# Shaping an antibody against the copper chaperone CopZ

The starting design is an antibody Fv whose heavy and light chains both rest against CopZ from an unclassified Desulfotomaculum. Every structure here is computed, and every judgment of binding comes from those models rather than from measurement.

Target: MKKETIKISGMSCAACAARIEKKLNSLDGIRKASVNLTTEKANIAYQPGRVKVEEMISAIQTLGYSAENIGEIDNGRQIEQKELEIKVLRLLLLFSPA

Starting design: VH: QVQLQHSGGGLEQPGGSLRISCAASGFIFDVYPMSWVRQAPGKGLQWVSTINAGNGRTHYADSVRGRFTVSRDTSKNMVYLQMNSLRVEDTALYYCVKGLDHDDFWGQGTLVTVSS VL: DIQMTQSPATLSVSPGETVTLSCRASQSVFSLLAWYRHKAGQAPMILVSGASTRASGAPARFSGSGYGTEFTLTITSLQSEDFAVYYCLQSYGGKGTFGQGTKVEVK

Predicted complex (target, then binder):
């Protein structure tokens, strides 16, 4: 059993969240999907051998919303920020008197 | 009650431009994506484009990408399809559809004819 | 774009028969497949969404199955209104593709 978090854009009301939640819970292999309008996220418990994250994202897209896997995006942002911070630090050291 | 009222169809020459429109009522407009689906004479259904709920992200069939633009005016509950660089094969009855594949409601369609 | 191929192109049958229509995708669309019935002079009617979920208002004689690239629609005990053209629609990635249609006609 795995858990996944998906960022959803385009939800404007409780009806939007309910449509997405119902669709996700209808997919074979989903144990439980909860959609939160305020955080704009779906939290999904699923069987990885029966359903793929790509299917979850496409199901949200077919309902007319945008979706992205937060785990992959957040990791990429953290790596890029760390690299930028290191680069800035190296530049500061170059301009410091020895 | 859901209603989708078509307007703006007609005759155009190849290479020309035309905008068709769909006026929506009877549902919360921004909850559902809106799609254009067309049917050429004697042919099957062809999906053309979709505009997403909320953020308004657009999607296009490869055959119309770069030539057609779907848009909407949420203050007037209007959906538009701007068709540029028209070709003879764009001749079809164009349907405006609420919630294609989910919570479907189809308009009656408007005819677009492209001929020399 | 993902291509959808329907078979057969035309099916000649009598009322009361059970028929199965096929739809094949050029790549996996998972369960993101719908079936429509289109009668001349009327708007298309959705019958099945999500490969196997019968749409609200669709008669119980319609059932869908399949996953990935291979899908079927079964119509038990054909009625007079079922002589029409049937389309499958894939919606992977928020982009749609209809199959070319299967015409079901009276024998």
């Amino acid at each position: 059993m795995k858990k996944e978090t998906i960022k959803i854009s385009g939800m404007s009301c409780a009806a939007c969240a309910a449509r997405i939640e119902k669709k996700l819970n209808s997919l074979d292999g989903i144990r439980k999907a909860s959609v939160n309008l305020t955080t704009e996220k779906a939290n999904i418990a699923y069987q990885p051998g029966r359903v793929k994250v790509e299917e979850m994202i496409s199901a949200i897209q077919t309902l007319g919303y945008s979706a992205e896997n937060i785990g992959e995006i957040d990791n990429g942002r953290q790596i890029e920020q760390k690299e930028l911070e290191i680069k800035v630090l190296r530049l500061l050291l170059l301009f410091s008197p020895a | 009650q859901v209603q989708l009222q078509h307007s703006g169809g007609g005759l155009e020459q190849p290479g020309g431009s035309l905008r068709i429109s769909c006026a929506a009522s009877g549902f919360i407009f921004d909850v559902y994506p809106m799609s254009w689906v067309r049917q050429a004479p004697g042919k099957g259904l062809q999906w053309v484009s979709t505009i997403n709920a909320g953020n308004g992200r657009t999607h296009y069939a490869d055959s119309v990408r770069g030539r057609f633009t779907v848009s909407r005016d949420t203050s007037k509950n209007m959906v538009y399809l701007q068709m540029n660089s028209l070709r003879v094969e764009d001749t079809a009855l164009y349907y405006c559809v609420k919630g294609l594949d989910h919570d479907d409601f189809w308009g009656q369609g408007t005819l677009v004819t492209v001929s020399s | 774009d993902i291509q959808m191929t329907q078979s057969p192109a035309t099916l000649s049958v009598s009322p009361g028969e059970t028929v199965t229509l096929s739809c094949r995708a050029s790549q996996s669309v998972f369960s993101l497949l719908a079936w429509y019935r289109h009668k001349a002079g009327q708007a298309p009617m959705i019958l099945v969404s999500g490969a196997s979920t019968r749409a609200s208002g669709a008669p119980a004689r319609f059932s869908g199955s399949g996953y990935g690239t291979e899908f079927t629609l079964t119509i038990t005990s054909l009625q007079s209104e079922d002589f029409a053209v049937y389309y499958c629609l894939q919606s992977y990635g928020g982009k749609g593709t209809f199959g070319q249609g299967t015409k079901v006609e009276v024998k």

Numbering runs sequentially along each chain, not by an antibody scheme. Antibody residues are marked heavy or light, and all others belong to CopZ.

The heavy chain meets helix residues C16, R19 and K23 and the stretch from T62 to S66, where a helix gives way to a loop and strand. The light chain lies along that helix from E54 to T62. Each candidate is made from the best design so far and compared with it.

## Heavy H102E and light K95R

What do heavy H102E in CDR-H3 and light K95R in CDR-L3 do? The candidate is a better predicted binder, and both swaps carry forward. The histidine lay against K23, T62 and L63. Glutamate forms a salt bridge with K23, while heavy D101 takes up contact with T62. Light 95 has no lasting contact before or after, so charge pairing is the likelier explanation.

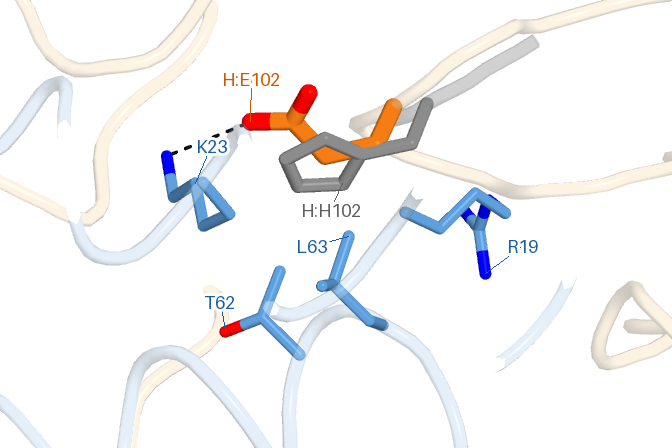
Heavy H102E near R19, K23, T62 and L63, with the old side chain gray, the new one orange and target residues blue. Each close-up shows one of several predicted models, with close polar atoms joined by dashes; the text goes by what most predictions agree on, which may be fewer bonds.

## Heavy A53L and E102A

How does heavy A53L in CDR-H2 fare with heavy E102A? The pair is predicted to impair binding greatly. Heavy A53 made a backbone-to-backbone hydrogen bond with G64 and nestled against Y65; leucine keeps neither, perhaps for lack of room. Alanine at heavy 102 cannot form the K23 salt bridge.

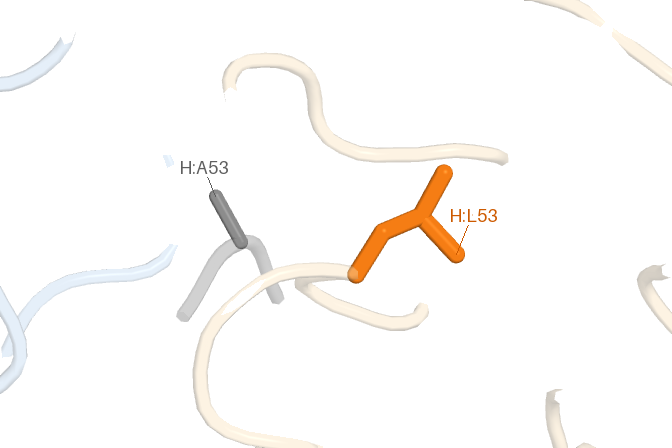
Heavy A53L, with the old binder laid onto the new pose and no target residue close enough to draw.

## Light L32S and G94S

What follows from light L32S in CDR-L1 and light G94S in CDR-L3? This is a much poorer predicted binder. Leucine covered S58 and A59, and serine's hydrogen bond to S58 may not replace that nonpolar contact. Light 94 remains peripheral, while light Y92 loses E54.

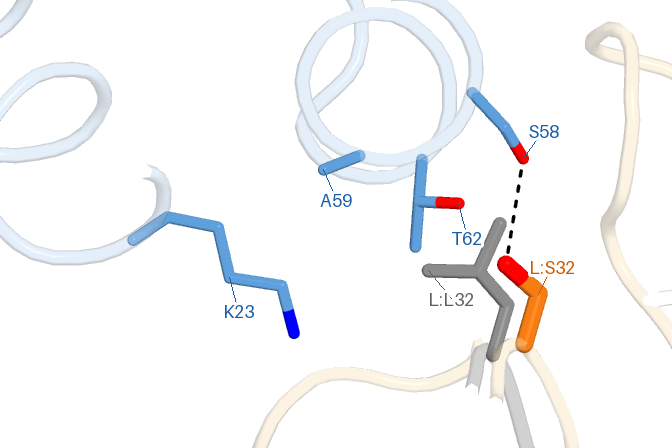
Light L32S beside K23, S58, A59 and T62.

## Heavy A53W and light S91H

What about heavy A53W with light S91H in CDR-L3? Together they are predicted to impair binding severely. Tryptophan, like leucine, gives up G64 and Y65. Histidine keeps the backbone hydrogen bond to T62 but loses the one from serine's side chain, and heavy E102 shifts from K23 to R19.

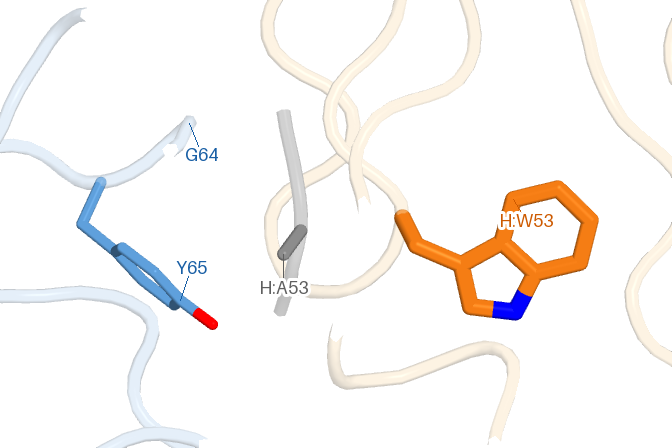
Heavy A53W with G64 and Y65.

## Heavy V31A and G56D

How do heavy V31A in CDR-H1 and heavy G56D in CDR-H2 compare? They are predicted to improve binding and join the best design so far. Alanine sheds valine's contacts with A15 and C16 but retains the backbone hydrogen bonds to R19 and Y65. Where glycine made no contact, aspartate reaches S9 and replaces heavy N55 as the hydrogen-bond partner of S66. Either swap could be responsible.

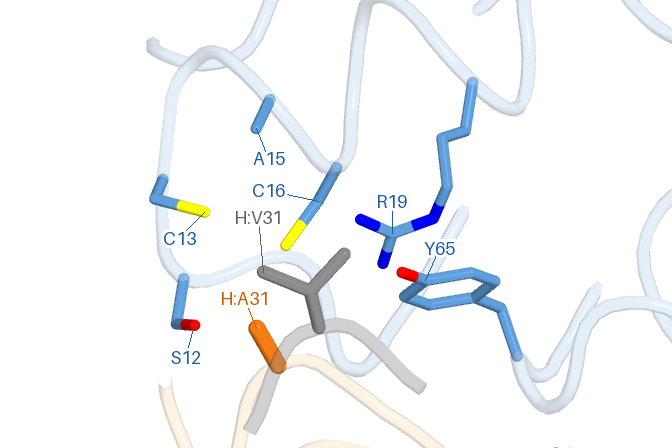
Heavy V31A near S12, C13, A15, C16, R19 and Y65.

## Heavy G54F and light L32Y

What happens with heavy G54F in CDR-H2 and light L32Y? The result is a far poorer predicted binder, with no reliable placement on CopZ. The glycine only grazed G10, and the leucine sat against S58 and A59. Either ring might crowd the interface, but the uncertain model cannot show this.

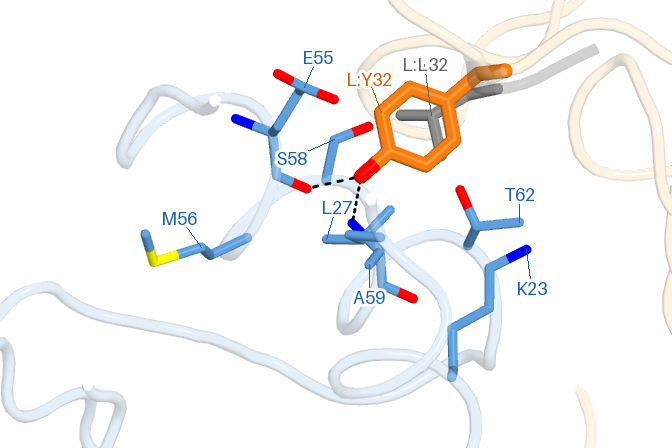
Light L32Y amid K23, L27, E55, S58, A59 and T62.

## Heavy Y32F and N52S

How does CopZ take heavy Y32F in CDR-H1 with heavy N52S in CDR-H2? The swaps are predicted to impair binding sharply. Phenylalanine still leans on R19, but serine, shorter than asparagine, scarcely reaches G64. Heavy D56 loses S9 and S66, and heavy A31 its bond to R19, suggesting that both loops are disturbed.

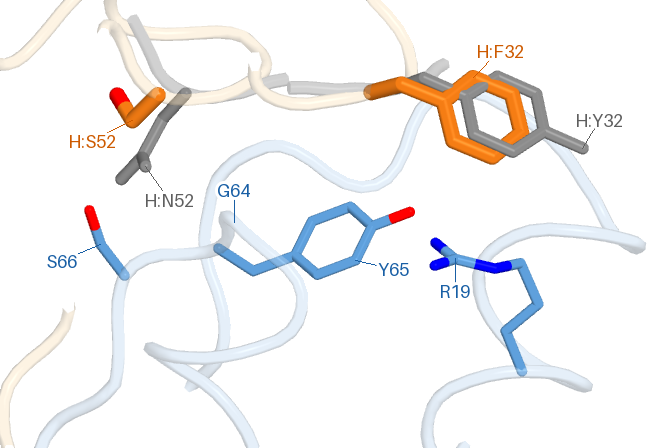
Heavy N52S and Y32F with R19, G64, Y65 and S66.

## Light F30L and G94L

What comes of light F30L in CDR-L1 and light G94L? The candidate is a much poorer predicted binder and cannot be placed with confidence. Phenylalanine spread across E54 and E55, and glycine skimmed Q61. Losing the flat ring or the glycine's flexibility could matter, but the cause is unresolved.

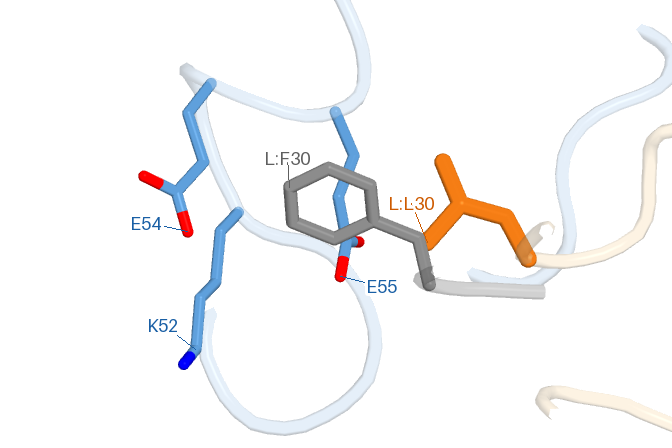
Light F30L near K52, E54 and E55.

## Light G93D and G94E

What do light G93D and G94E, neighbors in CDR-L3, bring? They are predicted to impair binding greatly. Both glycines brushed Q61. Glutamate now lies against it, but aspartate finds no partner, and heavy D56 loses S9 and S66. The loop may depend on backbone shapes that glycine adopts most easily.

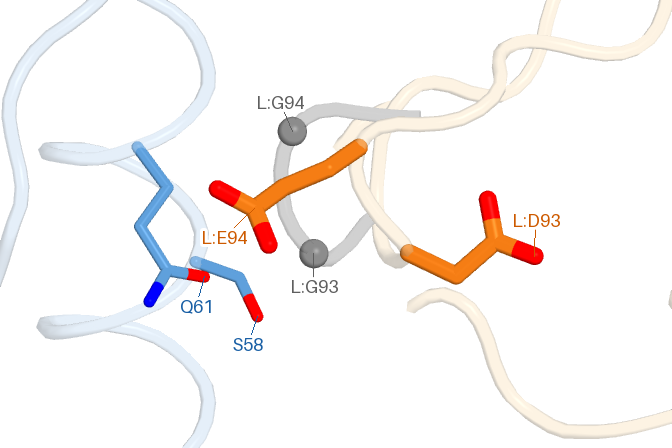
Light G93D and G94E beside S58 and Q61.

## Heavy A53T and light Y92Q

How does heavy A53T fare with light Y92Q in CDR-L3? This makes a far poorer predicted binder. Even threonine, branched close to the backbone, loses the G64 hydrogen bond and only grazes Y65. Glutamine keeps tyrosine's contact with S58 but not its hydrogen bond to E54. Heavy D56 again disengages.

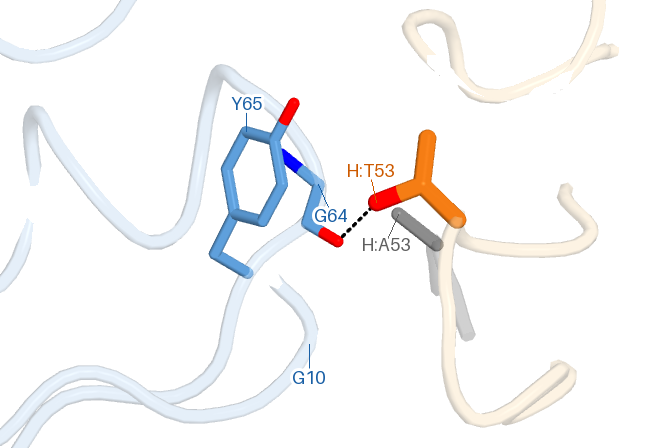
Heavy A53T near G10, G64 and Y65.

## Heavy P33M and light F30R

What is the effect of heavy P33M in CDR-H1 with light F30R? The pair is predicted to impair binding severely, leaving no trustworthy pose. Proline's compact ring fitted against L63 and G64, a fit that flexible methionine may not reproduce. Arginine could in principle pair with E54 or E55, but nothing shows that it does.

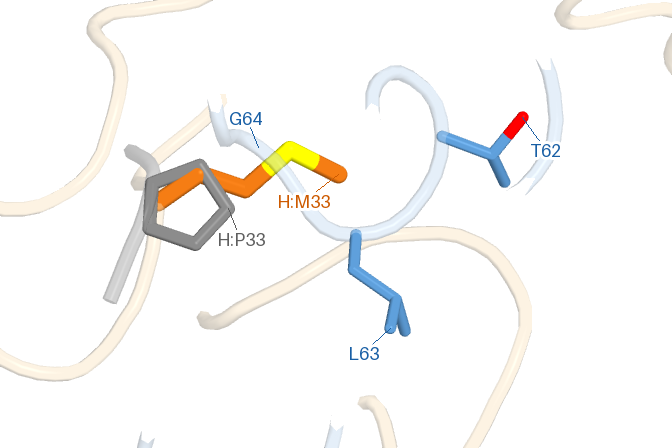
Heavy P33M beside T62, L63 and G64.

## Heavy N52G and E102V

Where do heavy N52G and E102V leave the design? It is a poorer predicted binder. Glycine retains little of asparagine's contact with G64, and valine touches L63 in place of the K23 salt bridge. Heavy D56 also lets go. A nonpolar contact apparently does not offset these losses.

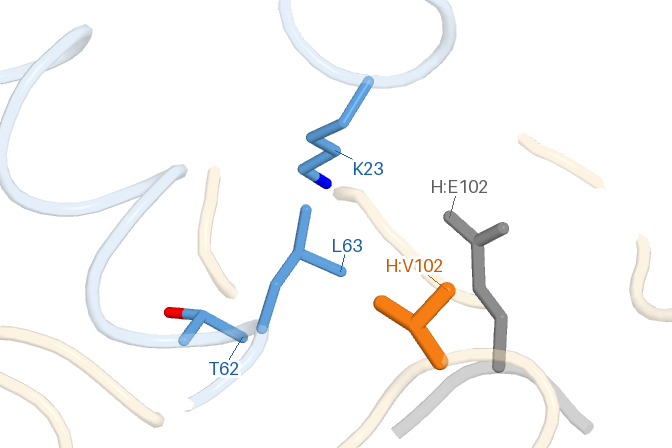
Heavy E102V with K23, T62 and L63.

## Heavy P33W and light L32H

What about heavy P33W with light L32H? The candidate is a much poorer predicted binder, and its position on CopZ is uncertain. Aromatic rings replace the aliphatic side chains that met L63 and G64, and S58 and A59. Poor fit at either patch is plausible but unconfirmed.

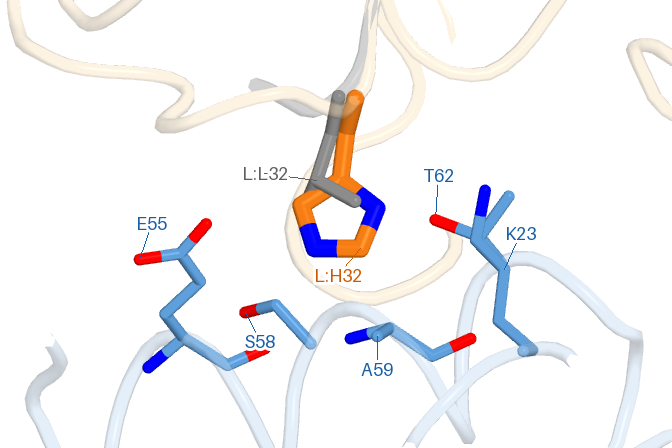
Light L32H, laid onto the earlier design's pose, near K23, E55, S58, A59 and T62.

## Heavy P33D and A53H

How do heavy P33D and A53H perform? They are predicted to impair binding greatly, and no dependable pose emerges. Aspartate would bring charge beside nonpolar L63, while histidine would add bulk where alanine met G64 and Y65. Either could disrupt the close approach to this loop.

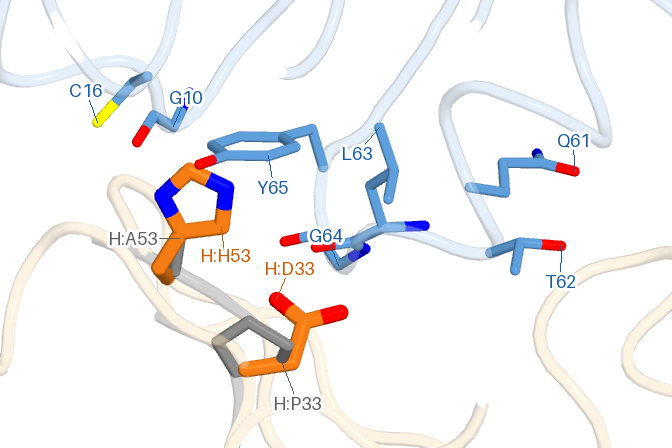
Heavy P33D and A53H, laid onto the earlier design's pose, near G10, C16 and Q61 through Y65.

## Light S91R and Y92I

What do light S91R and Y92I do? They yield a better predicted binder, and both carry forward. Arginine stays against T62 and keeps the backbone hydrogen bond, though serine's side-chain bond goes. Isoleucine gives up E54 and only brushes S58 and T62. Meanwhile, light F30 gains S58 and heavy D103 forms a salt bridge with R19, as heavy A31 loses its bond there. The local contacts do not explain the gain, which may come from this wider resettling.

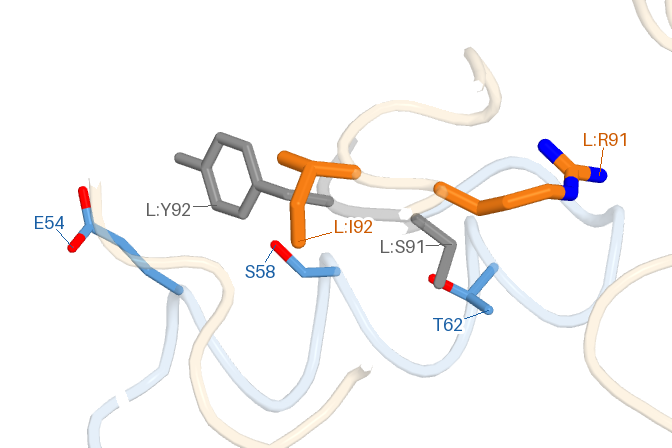
Light S91R and Y92I with E54, S58 and T62.

## Heavy Y32N and light G93P

What follows from heavy Y32N and light G93P? These swaps are predicted to impair binding sharply. Asparagine hardly reaches R19, which tyrosine lay against, and proline, like glycine, only skims Q61. Despite some new polar contacts, heavy P33 and A53 both lose G64, suggesting that the heavy chain slips.

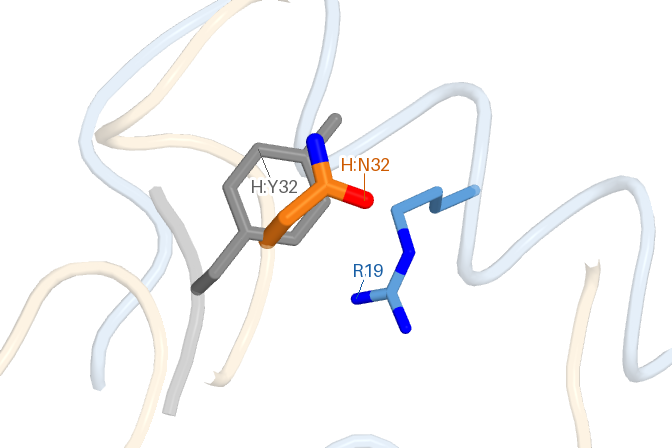
Heavy Y32N beside R19.

## Heavy R57S and light G93L

How does heavy R57S in CDR-H2 fare with light G93L? The result is a far poorer predicted binder. Serine loses arginine's hydrogen bond to S66, and heavy D56 loses its own. Leucine adds nothing at Q61. Both the weaker hold on the strand and the missing glycine could contribute.

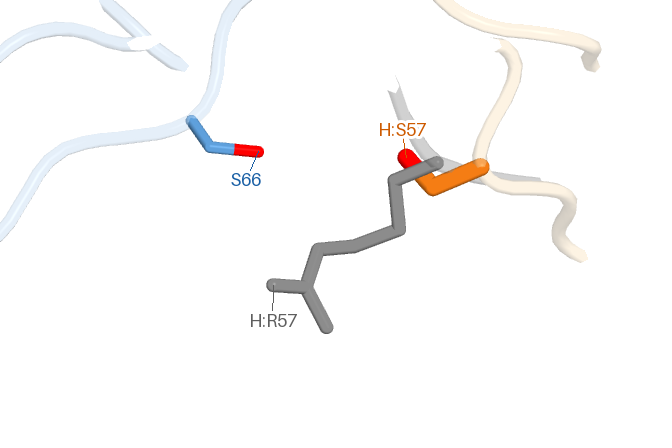
Heavy R57S near S66.

## Heavy Y32M and D56N

What is the effect of heavy Y32M and D56N? Predicted binding is about the same, and the best design so far stands. Methionine is long enough to lie along R19 as tyrosine did. Asparagine drops aspartate's contacts with S9, G10 and S66, while heavy N55 picks up G10. The aspartate's contacts therefore seem dispensable here, and their loss may not explain the earlier setbacks.

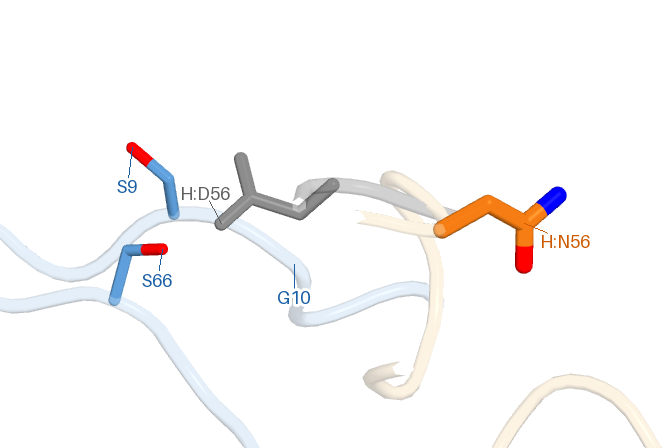
Heavy D56N with S9, G10 and S66.

## The final design and what CopZ wants

The best design overall carries heavy V31A, G56D and H102E with light S91R, Y92I and K95R. It is a far better predicted binder than the start, with a confidently modelled interface.

Final design: VH: QVQLQHSGGGLEQPGGSLRISCAASGFIFDAYPMSWVRQAPGKGLQWVSTINAGNDRTHYADSVRGRFTVSRDTSKNMVYLQMNSLRVEDTALYYCVKGLDEDDFWGQGTLVTVSS VL: DIQMTQSPATLSVSPGETVTLSCRASQSVFSLLAWYRHKAGQAPMILVSGASTRASGAPARFSGSGYGTEFTLTITSLQSEDFAVYYCLQRIGGRGTFGQGTKVEVK

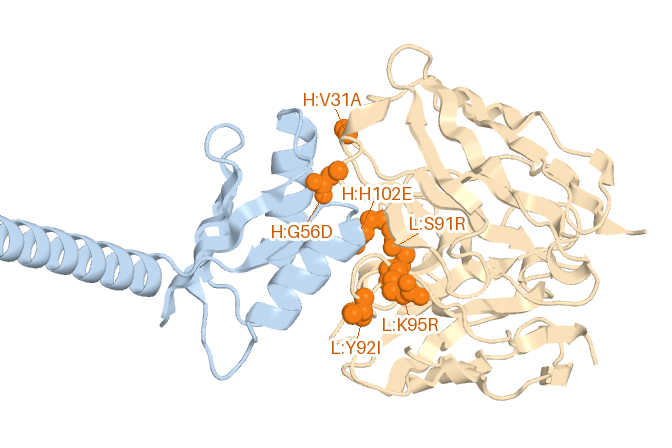
The final complex, with the target pale blue, the binder pale orange and side chains that differ from the start as orange spheres.

Because swaps came in pairs, each positional preference is an inference. The predictions favor a close fit around L63, G64 and Y65, with proline at heavy 33, asparagine at heavy 52 and small alanine at heavy 53. They favor acids at heavy 102 and 103 facing K23 and R19, a sizeable side chain such as tyrosine or methionine at heavy 32 along R19, and heavy R57 bonding to S66. Heavy 31 can be small, and heavy 56 appears more forgiving.

Along the E54 to T62 helix, the models favor aromatic light F30, aliphatic light L32 and a backbone hydrogen bond from light 91 to T62, best with light R91 beside light I92. Light S31 and Y67 hydrogen-bond to E55 but are never varied. The predictions argue against enlarging heavy 53, replacing heavy P33 or light L32, removing the acid at heavy 102, or giving side chains to the glycines at light 93 and 94.